# A nanobody against a pyridoxamine 5'-phosphate oxidase N-terminal domain-containing protein

The target protein: MVMALPQSVKKILQDKTYGHVVTRNADGTPQVTMVWMDVEGDEVLFNTAEGRLKPKNLRRDPRVIVSVQDRNDPQSHMVLHGKASVTEAGADQHIDKLAKRFLGADKYPFRRPGEKRLIVRIKVDRIGGYGPKMQPWT

The starting nanobody: DVQLQESGGGLVQAGGSLRLSCAASGSDLPDLLVGWWRQAPGKEREFVARIVLEANIKLADSVKGRFTISIDSAENTLALQMNRLKPEDTAVYYCFARVLREYWGQGTQVTVSS

Folding the sequences together gives this model.
Amino acid sequence: MVMALPQSVKKILQDKTYGHVVTRNADGTPQVTMVWMDVEGDEVLFNTAEGRLKPKNLRRDPRVIVSVQDRNDPQSHMVLHGKASVTEAGADQHIDKLAKRFLGADKYPFRRPGEKRLIVRIKVDRIGGYGPKMQPWT
Amino acid sequence: DVQLQESGGGLVQAGGSLRLSCAASGSDLPDLLVGWWRQAPGKEREFVARIVLEANIKLADSVKGRFTISIDSAENTLALQMNRLKPEDTAVYYCFARVLREYWGQGTQVTVSS
Repeated sequence: MVMALPQSVKKILQDKTYGHVVTRNADGTPQVTMVWMDVEGDEVLFNTAEGRLKPKNLRRDPRVIVSVQDRNDPQSHMVLHGKASVTEAGADQHIDKLAKRFLGADKYPFRRPGEKRLIVRIKVDRIGGYGPKMQPWT
Repeated sequence: DVQLQESGGGLVQAGGSLRLSCAASGSDLPDLLVGWWRQAPGKEREFVARIVLEANIKLADSVKGRFTISIDSAENTLALQMNRLKPEDTAVYYCFARVLREYWGQGTQVTVSS
């Protein structure tokens, strides 16, 4: 059941925010990695590359959990539950956008020859955790 | 979860070079905070170099200009190129990775003789 994201959630995701992404391996065990977070409309985004475990896991099982903590307020954290899709279109422009935000660089400087960037788009269906003053995310 | 295996340590004369390697399994290194720490006899473990998400590189001041850190995504290995080695660089060098918990290799000995 896809939901619209509260503005308070979007504000955090539009900043220089890291997230921990949980995907499921083939044997059912969790994989946890770090990503640069992004948001577009009501979809949560991150960027990755072809050949890595995250896109392999998400294509097999699109269930994803993302955990984000506000470093300026350690009581504020969100846990985003949703389903992911993996696409190539626009991914090179997207990693450049993230490089500008996180590194101050106009282009992502660590591309490898032949590397194919990917966007993971997450349609969120549930938000856990607490926002400012221990309030639910609304 | 993440397993790390260092290699490439050994004995080298001052002014020489060594390249340390750390093979990883269980996760892709570009998706992590990864780096090198070292511990000399009788000293606390100290930071050498790190990469966060293949992008943010930091080196300790004592090794800037001499050491280079890099990831080979295809081989899923982390490297430390150490040039112009000094006796003060003698230590056990540890590969390190972090996501939610810390992962450490067993260490590789580097000895720099005068």

The site combines strand residues of the target (Y18, H20 and Q31 through W36), helical residues (L53, K54, L103) and loop residues (R52, Y108, F110, R112). The nanobody's CDR1 lies by target T33, M34, R52 and K54, its CDR2 reaches the hydrophobic patch around W36, and its CDR3 meets H20, V32 and T33. Both chains are numbered sequentially, without an antibody numbering scheme.

All structures and binding changes here are computed, not measured. Each mutant is built on the parent, the best design so far, and compared with it.

## The CDR2 tip and the ends of CDR1

If L53F is made in the nanobody, it is predicted to bind far worse. The parent's leucine, in CDR2, nestles against target Y18, M34, V35 and W36, whereas the mutant cannot be placed reliably. Phenylalanine is also hydrophobic, but its rigid ring is probably the wrong shape for this space.

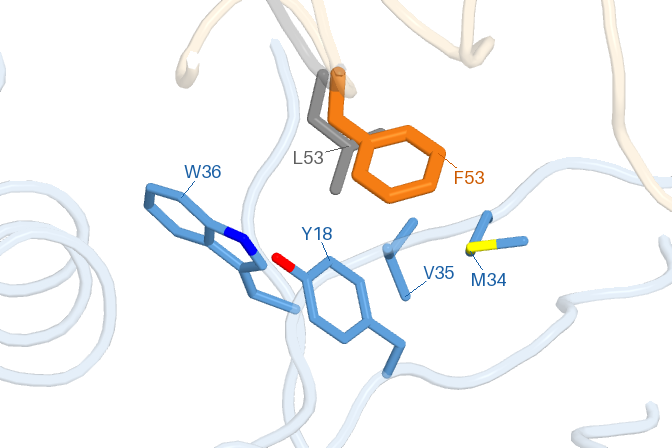
Nanobody L53F beside target Y18, M34, V35 and W36, with the old side chain gray, the new one orange and target residues blue. The close-ups each come from a single predicted structure, whose polar contacts are dashed; only those that persist from model to model count as bonds in the text.

The expected effect of L33I with E54P on affinity is strongly detrimental. Nanobody L33, in CDR1, only grazes target M34, but E54, in CDR2, forms a salt bridge with target R52 and both touches and hydrogen-bonds to Y108. No dependable binding mode emerges for the mutant. Proline removes the charge and constrains the backbone, making it the likelier culprit, though the mutations are not tested separately.

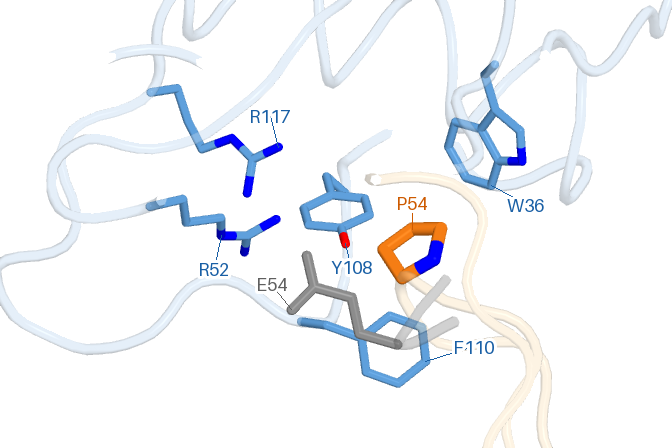
Nanobody E54P, overlaid on the parent's pose, near target W36, R52, Y108 and F110.

Carrying G26L, the complex appears less stable in the model. This CDR1 glycine just brushes target Q31 and L53, and the mutant's placement is uncertain. Such light contacts explain little; the loop may need glycine's backbone freedom.

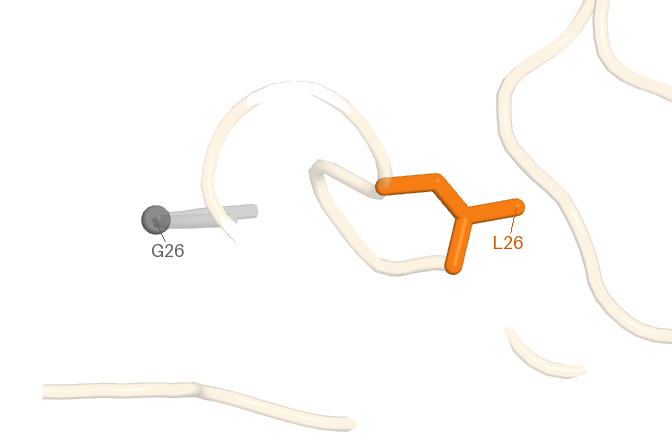
Nanobody G26L, overlaid on the parent's pose, with no target residue close enough to be drawn.

## CDR3 against the strand

With V99W, the nanobody is predicted to bind far worse. The CDR3 valine rests against target V32 and T33, and with tryptophan there the model finds no convincing complex. The loop probably lies too close to the strand to admit an indole.

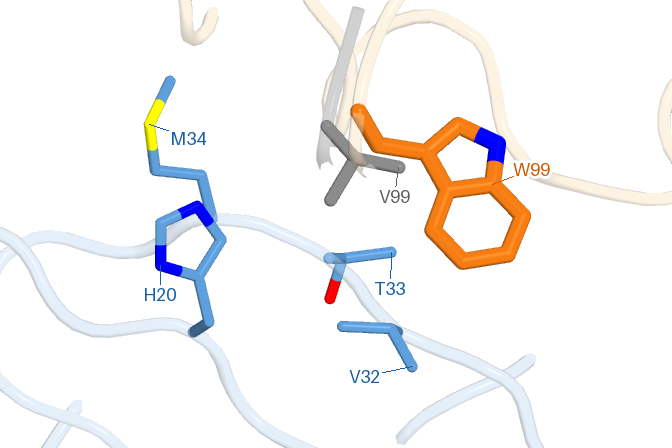
Nanobody V99W beside target H20, V32, T33 and M34.

The predicted effect of V99A on affinity is beneficial. Alanine keeps only a glancing contact with target V32, and nanobody L100 loses touch with target H20, but nanobody V52 now meets target M34. Together with the tryptophan result, this suggests that space is tight at position 99 and that less bulk lets the other loops settle. V99A joins the parent.

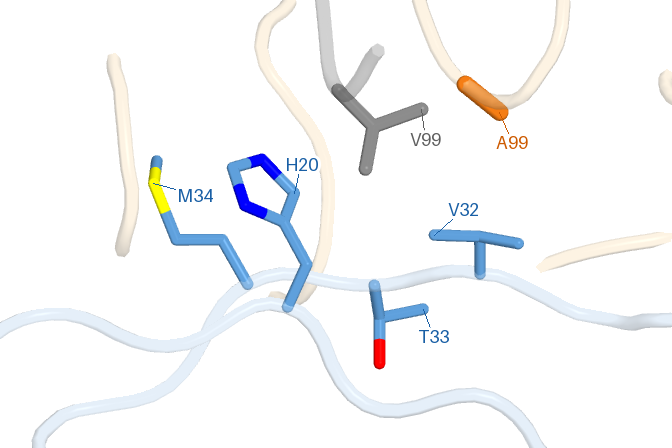
Nanobody V99A beside target H20, V32, T33 and M34.

## CDR1 around the target's R52

Carrying P30L, the modelled complex appears far less stable. The CDR1 proline lies against target R52, and the leucine mutant has no well-defined pose. Leucine could offer similar nonpolar surface, so the loss may concern the loop shape that proline imposes.

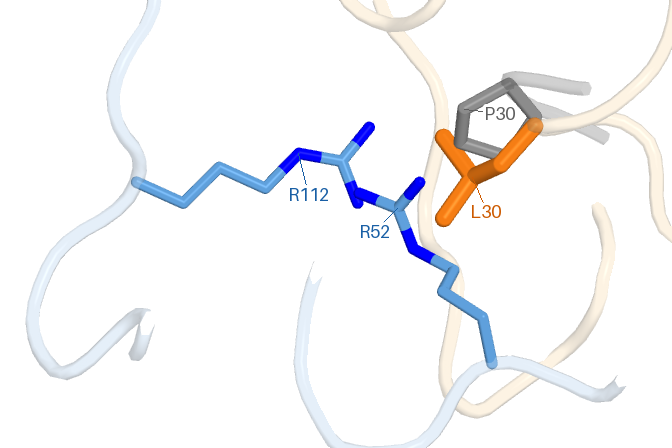
Nanobody P30L near target R52 and R112.

If D28E is made, binding is expected to be far weaker. The CDR1 aspartate sits against target R52 and hydrogen-bonds to the backbone of target L53; the mutant cannot be positioned with confidence. The charge is unchanged, so reach seems to matter: an extra methylene may carry the carboxylate past its backbone partner.

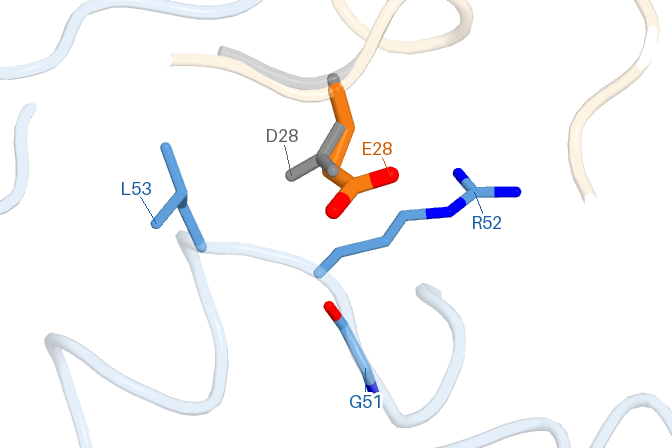
Nanobody D28E, overlaid on the parent's pose, near target G51, R52 and L53.

For D28R, the computed effect on affinity is severely detrimental. Again no reliable arrangement replaces the aspartate's contacts with target R52 and L53. Arginine cannot accept a hydrogen bond as a carboxylate does, and it brings positive charge up to R52, both plausible penalties.

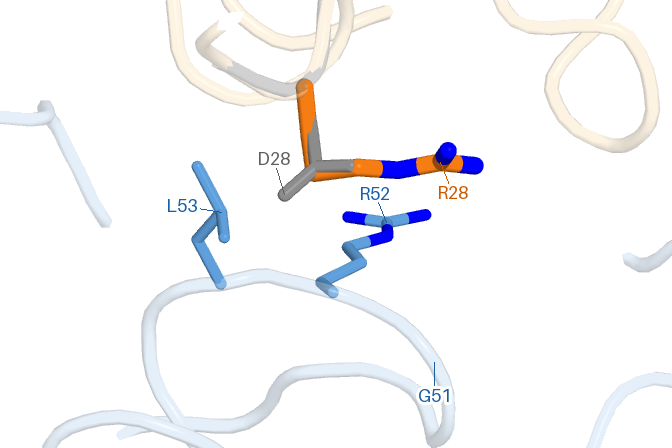
Nanobody D28R, overlaid on the parent's pose, near target G51, R52 and L53.

## CDR2 along the target's Y18

With V52I, the predicted complex appears more stable. The parent's CDR2 valine touches target M34, and isoleucine keeps that contact while extending to Y18. It retains valine's β-branching and adds one carbon, apparently enough to fill a small gap beside the aromatic ring. V52I is carried forward.

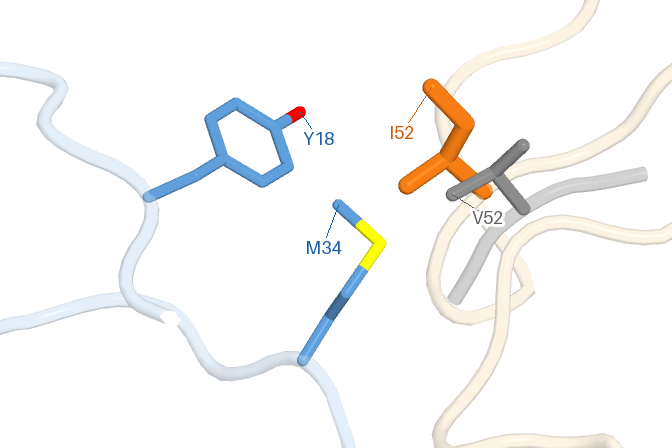
Nanobody V52I beside target Y18 and M34.

If N56H is made, the nanobody is predicted to bind about equally well. The CDR2 asparagine hardly reaches target Y18, while histidine lies against Y18 and W36 and hydrogen-bonds to both. Meanwhile nanobody L32 loses its contact with target T33. That loss, or the cost of burying a polar ring, may cancel the gain. The parent keeps N56.

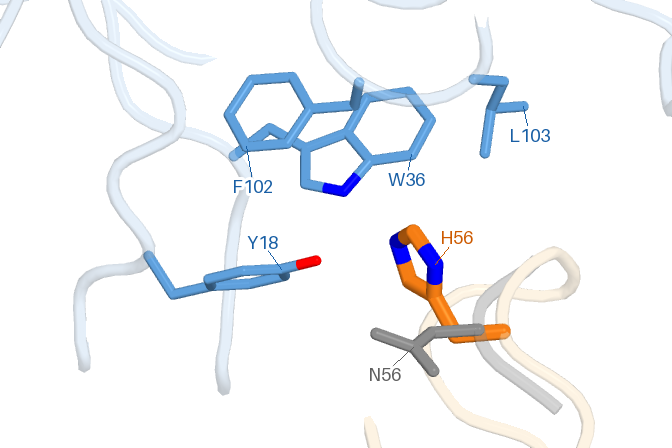
Nanobody N56H among target Y18, W36, F102 and L103.

## The rim and middle of CDR1, and its neighbours

The modelled effect of S27T with R101T on affinity is beneficial. In CDR1, position 27 trades faint contacts with target Q31 and T33 for an equally faint one with target L53. In CDR3, position 101 has no persistent partner before or after. However, nanobody A99 now meets target T33 and L100 regains target H20, suggesting that CDR3 seats better. Neither mutation can be credited alone, and both enter the parent.

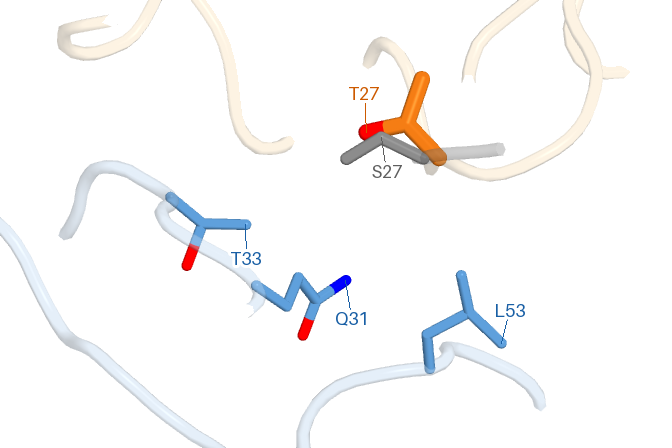
Nanobody S27T near target Q31, T33 and L53.

Carrying P30Y, the complex is computed to be far less stable. Tyrosine still lies against target R52, as proline does. Framework S73 of the nanobody gains packing against target R112, and nanobody L32 leaves target T33. These shifts hardly account for so large a drop. As with leucine, I suspect that CDR1 misses proline's backbone restraint.

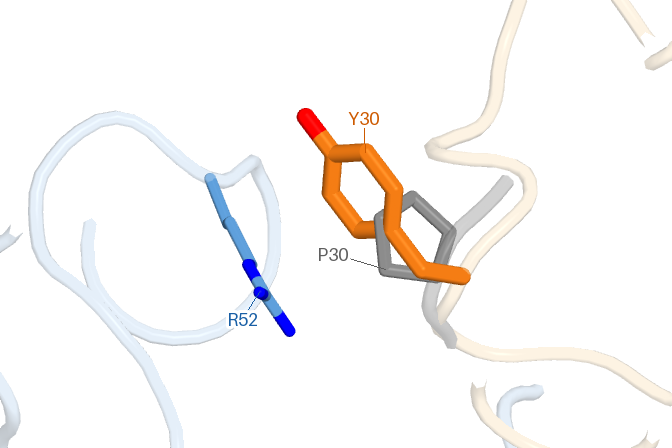
Nanobody P30Y beside target R52.

With D31E, the nanobody is expected to bind about as well as the parent. The CDR1 aspartate touches target T33, makes a backbone-to-backbone hydrogen bond with M34 and forms salt bridges with target R52 and K54. Glutamate preserves all this, adding packing against R52 and a hydrogen bond to target T48, while nanobody L32 loses target T33. The flexible basic partners can presumably adjust to either acid. D31 stays.

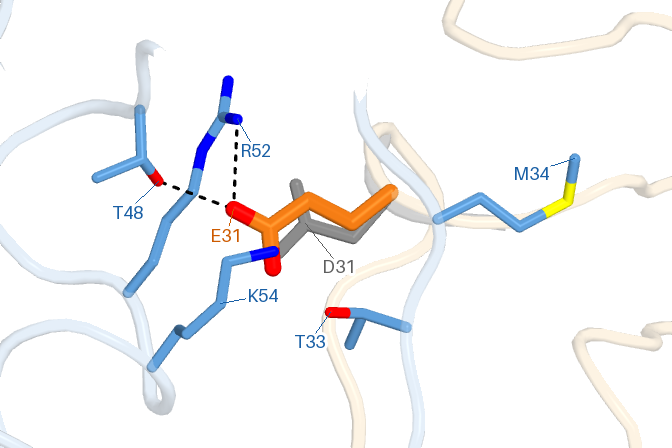
Nanobody D31E among target T33, M34, T48, R52 and K54.

## Across the face, from CDR2 to CDR3

The predicted effect of L53G on affinity is strongly detrimental. Glycine removes the CDR2 side chain that fits against target Y18, M34, V35 and W36, and the mutant finds no trustworthy pose. Since phenylalanine also fares badly, this patch seems to require both hydrophobic filling and a close match in shape.

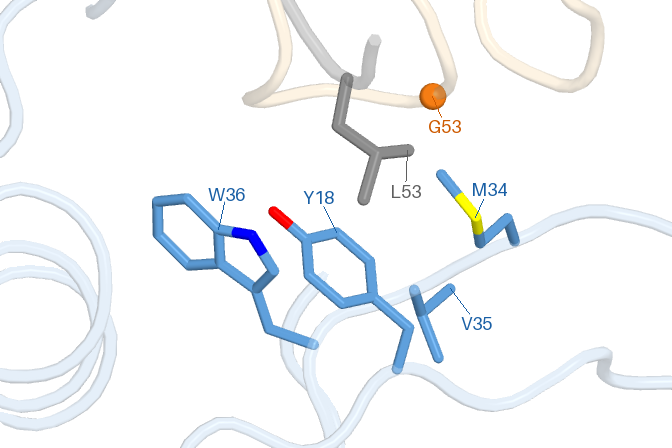
Nanobody L53G beside target Y18, M34, V35 and W36.

Carrying G26I, the modelled complex appears less stable. Glycine and isoleucine alike only skim target L53, so the contacts do not explain the difference. The result echoes G26L and fits the idea that this end of CDR1 needs flexibility or has little use for hydrophobic bulk.

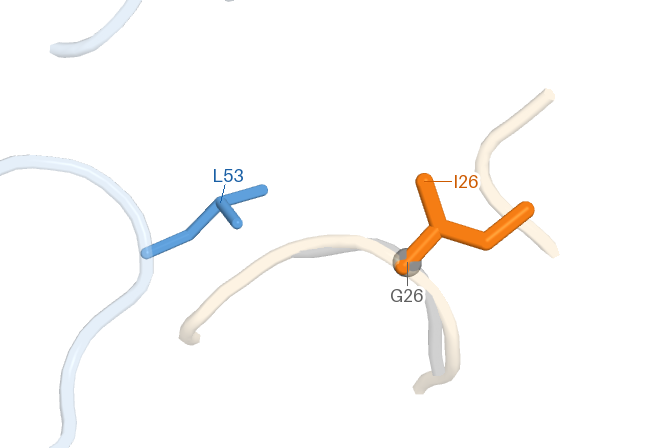
Nanobody G26I near target L53.

If D28L is made, predicted binding is far worse. The parent's aspartate still contacts target R52 and the backbone of target L53, but the mutant's position is unresolved. Leucine branches much as aspartate does yet cannot hydrogen-bond through its side chain, so a similar outline is apparently insufficient.

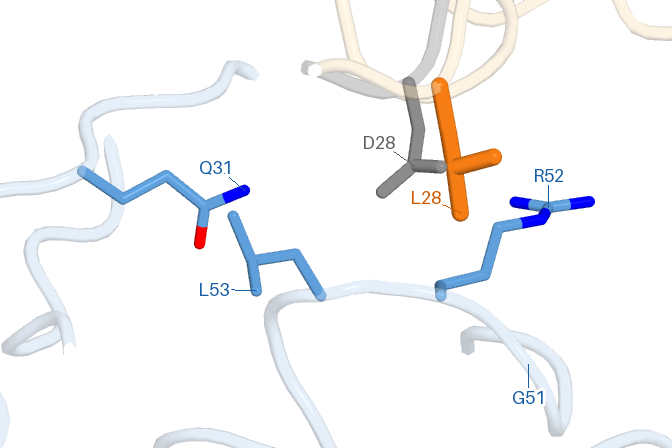
Nanobody D28L near target Q31, G51, R52 and L53.

The expected effect of A99Q with L100F on affinity is heavily detrimental. In the parent's CDR3, A99 rests against target V32 and T33 and hydrogen-bonds through its backbone to H20, while L100 leans on H20 and V32. The mutant yields no credible pose. Both side chains grow, and crowding would agree with the earlier results at position 99, but the blame cannot be divided.

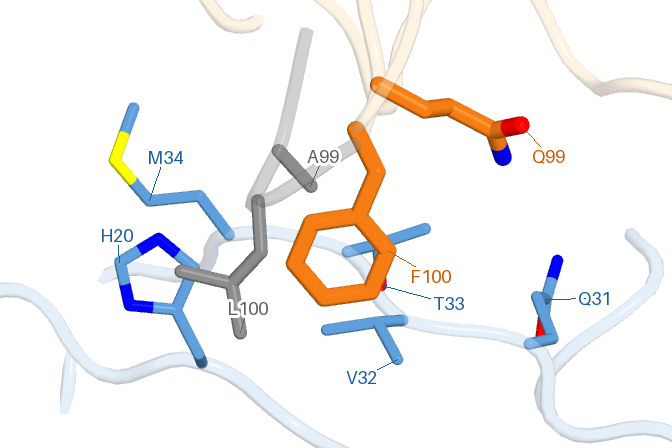
Nanobody A99Q and L100F beside target H20, Q31, V32, T33 and M34.

With D28Y, the computed complex appears far less stable. The CDR1 aspartate's contacts with target R52 and the L53 backbone give way to an uncertain placement. Tyrosine can hydrogen-bond, but only at the far end of a bulky ring. All the substitutions here suggest a need for a short hydrogen-bond acceptor, probably an acidic one.

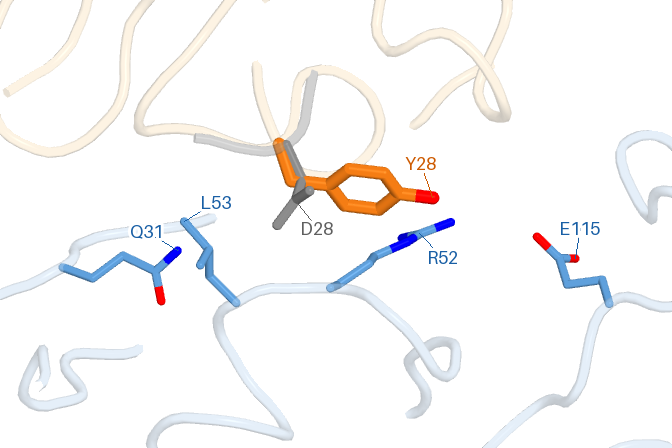
Nanobody D28Y, overlaid on the parent's pose, near target Q31, R52, L53 and E115.

## The whole interface

The best design carries S27T, V52I, V99A and R101T. It is predicted to bind far better than the starting nanobody, although confidence in its modelled interface is only moderate.

Its sequence: DVQLQESGGGLVQAGGSLRLSCAASGTDLPDLLVGWWRQAPGKEREFVARIILEANIKLADSVKGRFTISIDSAENTLALQMNRLKPEDTAVYYCFARALTEYWGQGTQVTVSS

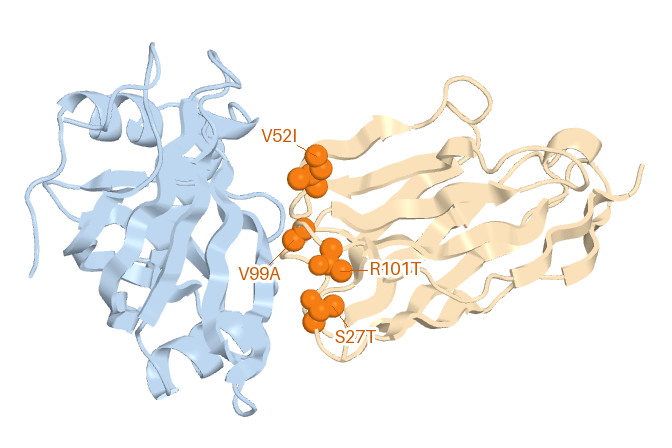
The final complex, with the target pale blue, the nanobody pale orange and the side chains that differ from the start as orange spheres.

The predictions favor acidic nanobody residues around the target's R52 and K54. Position 28 wants aspartate specifically, position 31 accepts aspartate or glutamate, and E54 bridges to R52 while hydrogen-bonding to Y108, though it is never mutated alone. CDR1 does best with glycine at 26 and proline at 30, probably for the sake of its shape.

On the hydrophobic patch, they favor closely fitted aliphatic side chains: nanobody L53 against target Y18, M34, V35 and W36, and nanobody I52 reaching Y18. Nanobody A55 meets target L103 and F110, and S73 hydrogen-bonds to target R112, but neither is tested. Along the target's H20, V32 and T33, the preferred CDR3 has a small alanine at 99 beside L100, with threonines at 101 and at CDR1 position 27 supported only as a pair.

The changes to avoid, by these predictions, are replacing the nanobody's D28 or P30, putting bulk at 26 or 99, and making its L53 aromatic or stripping it away. Extra hydrogen bonds at 31 or 56 bring no clear predicted gain; this site seems to reward small adjustments of fit more than added contacts.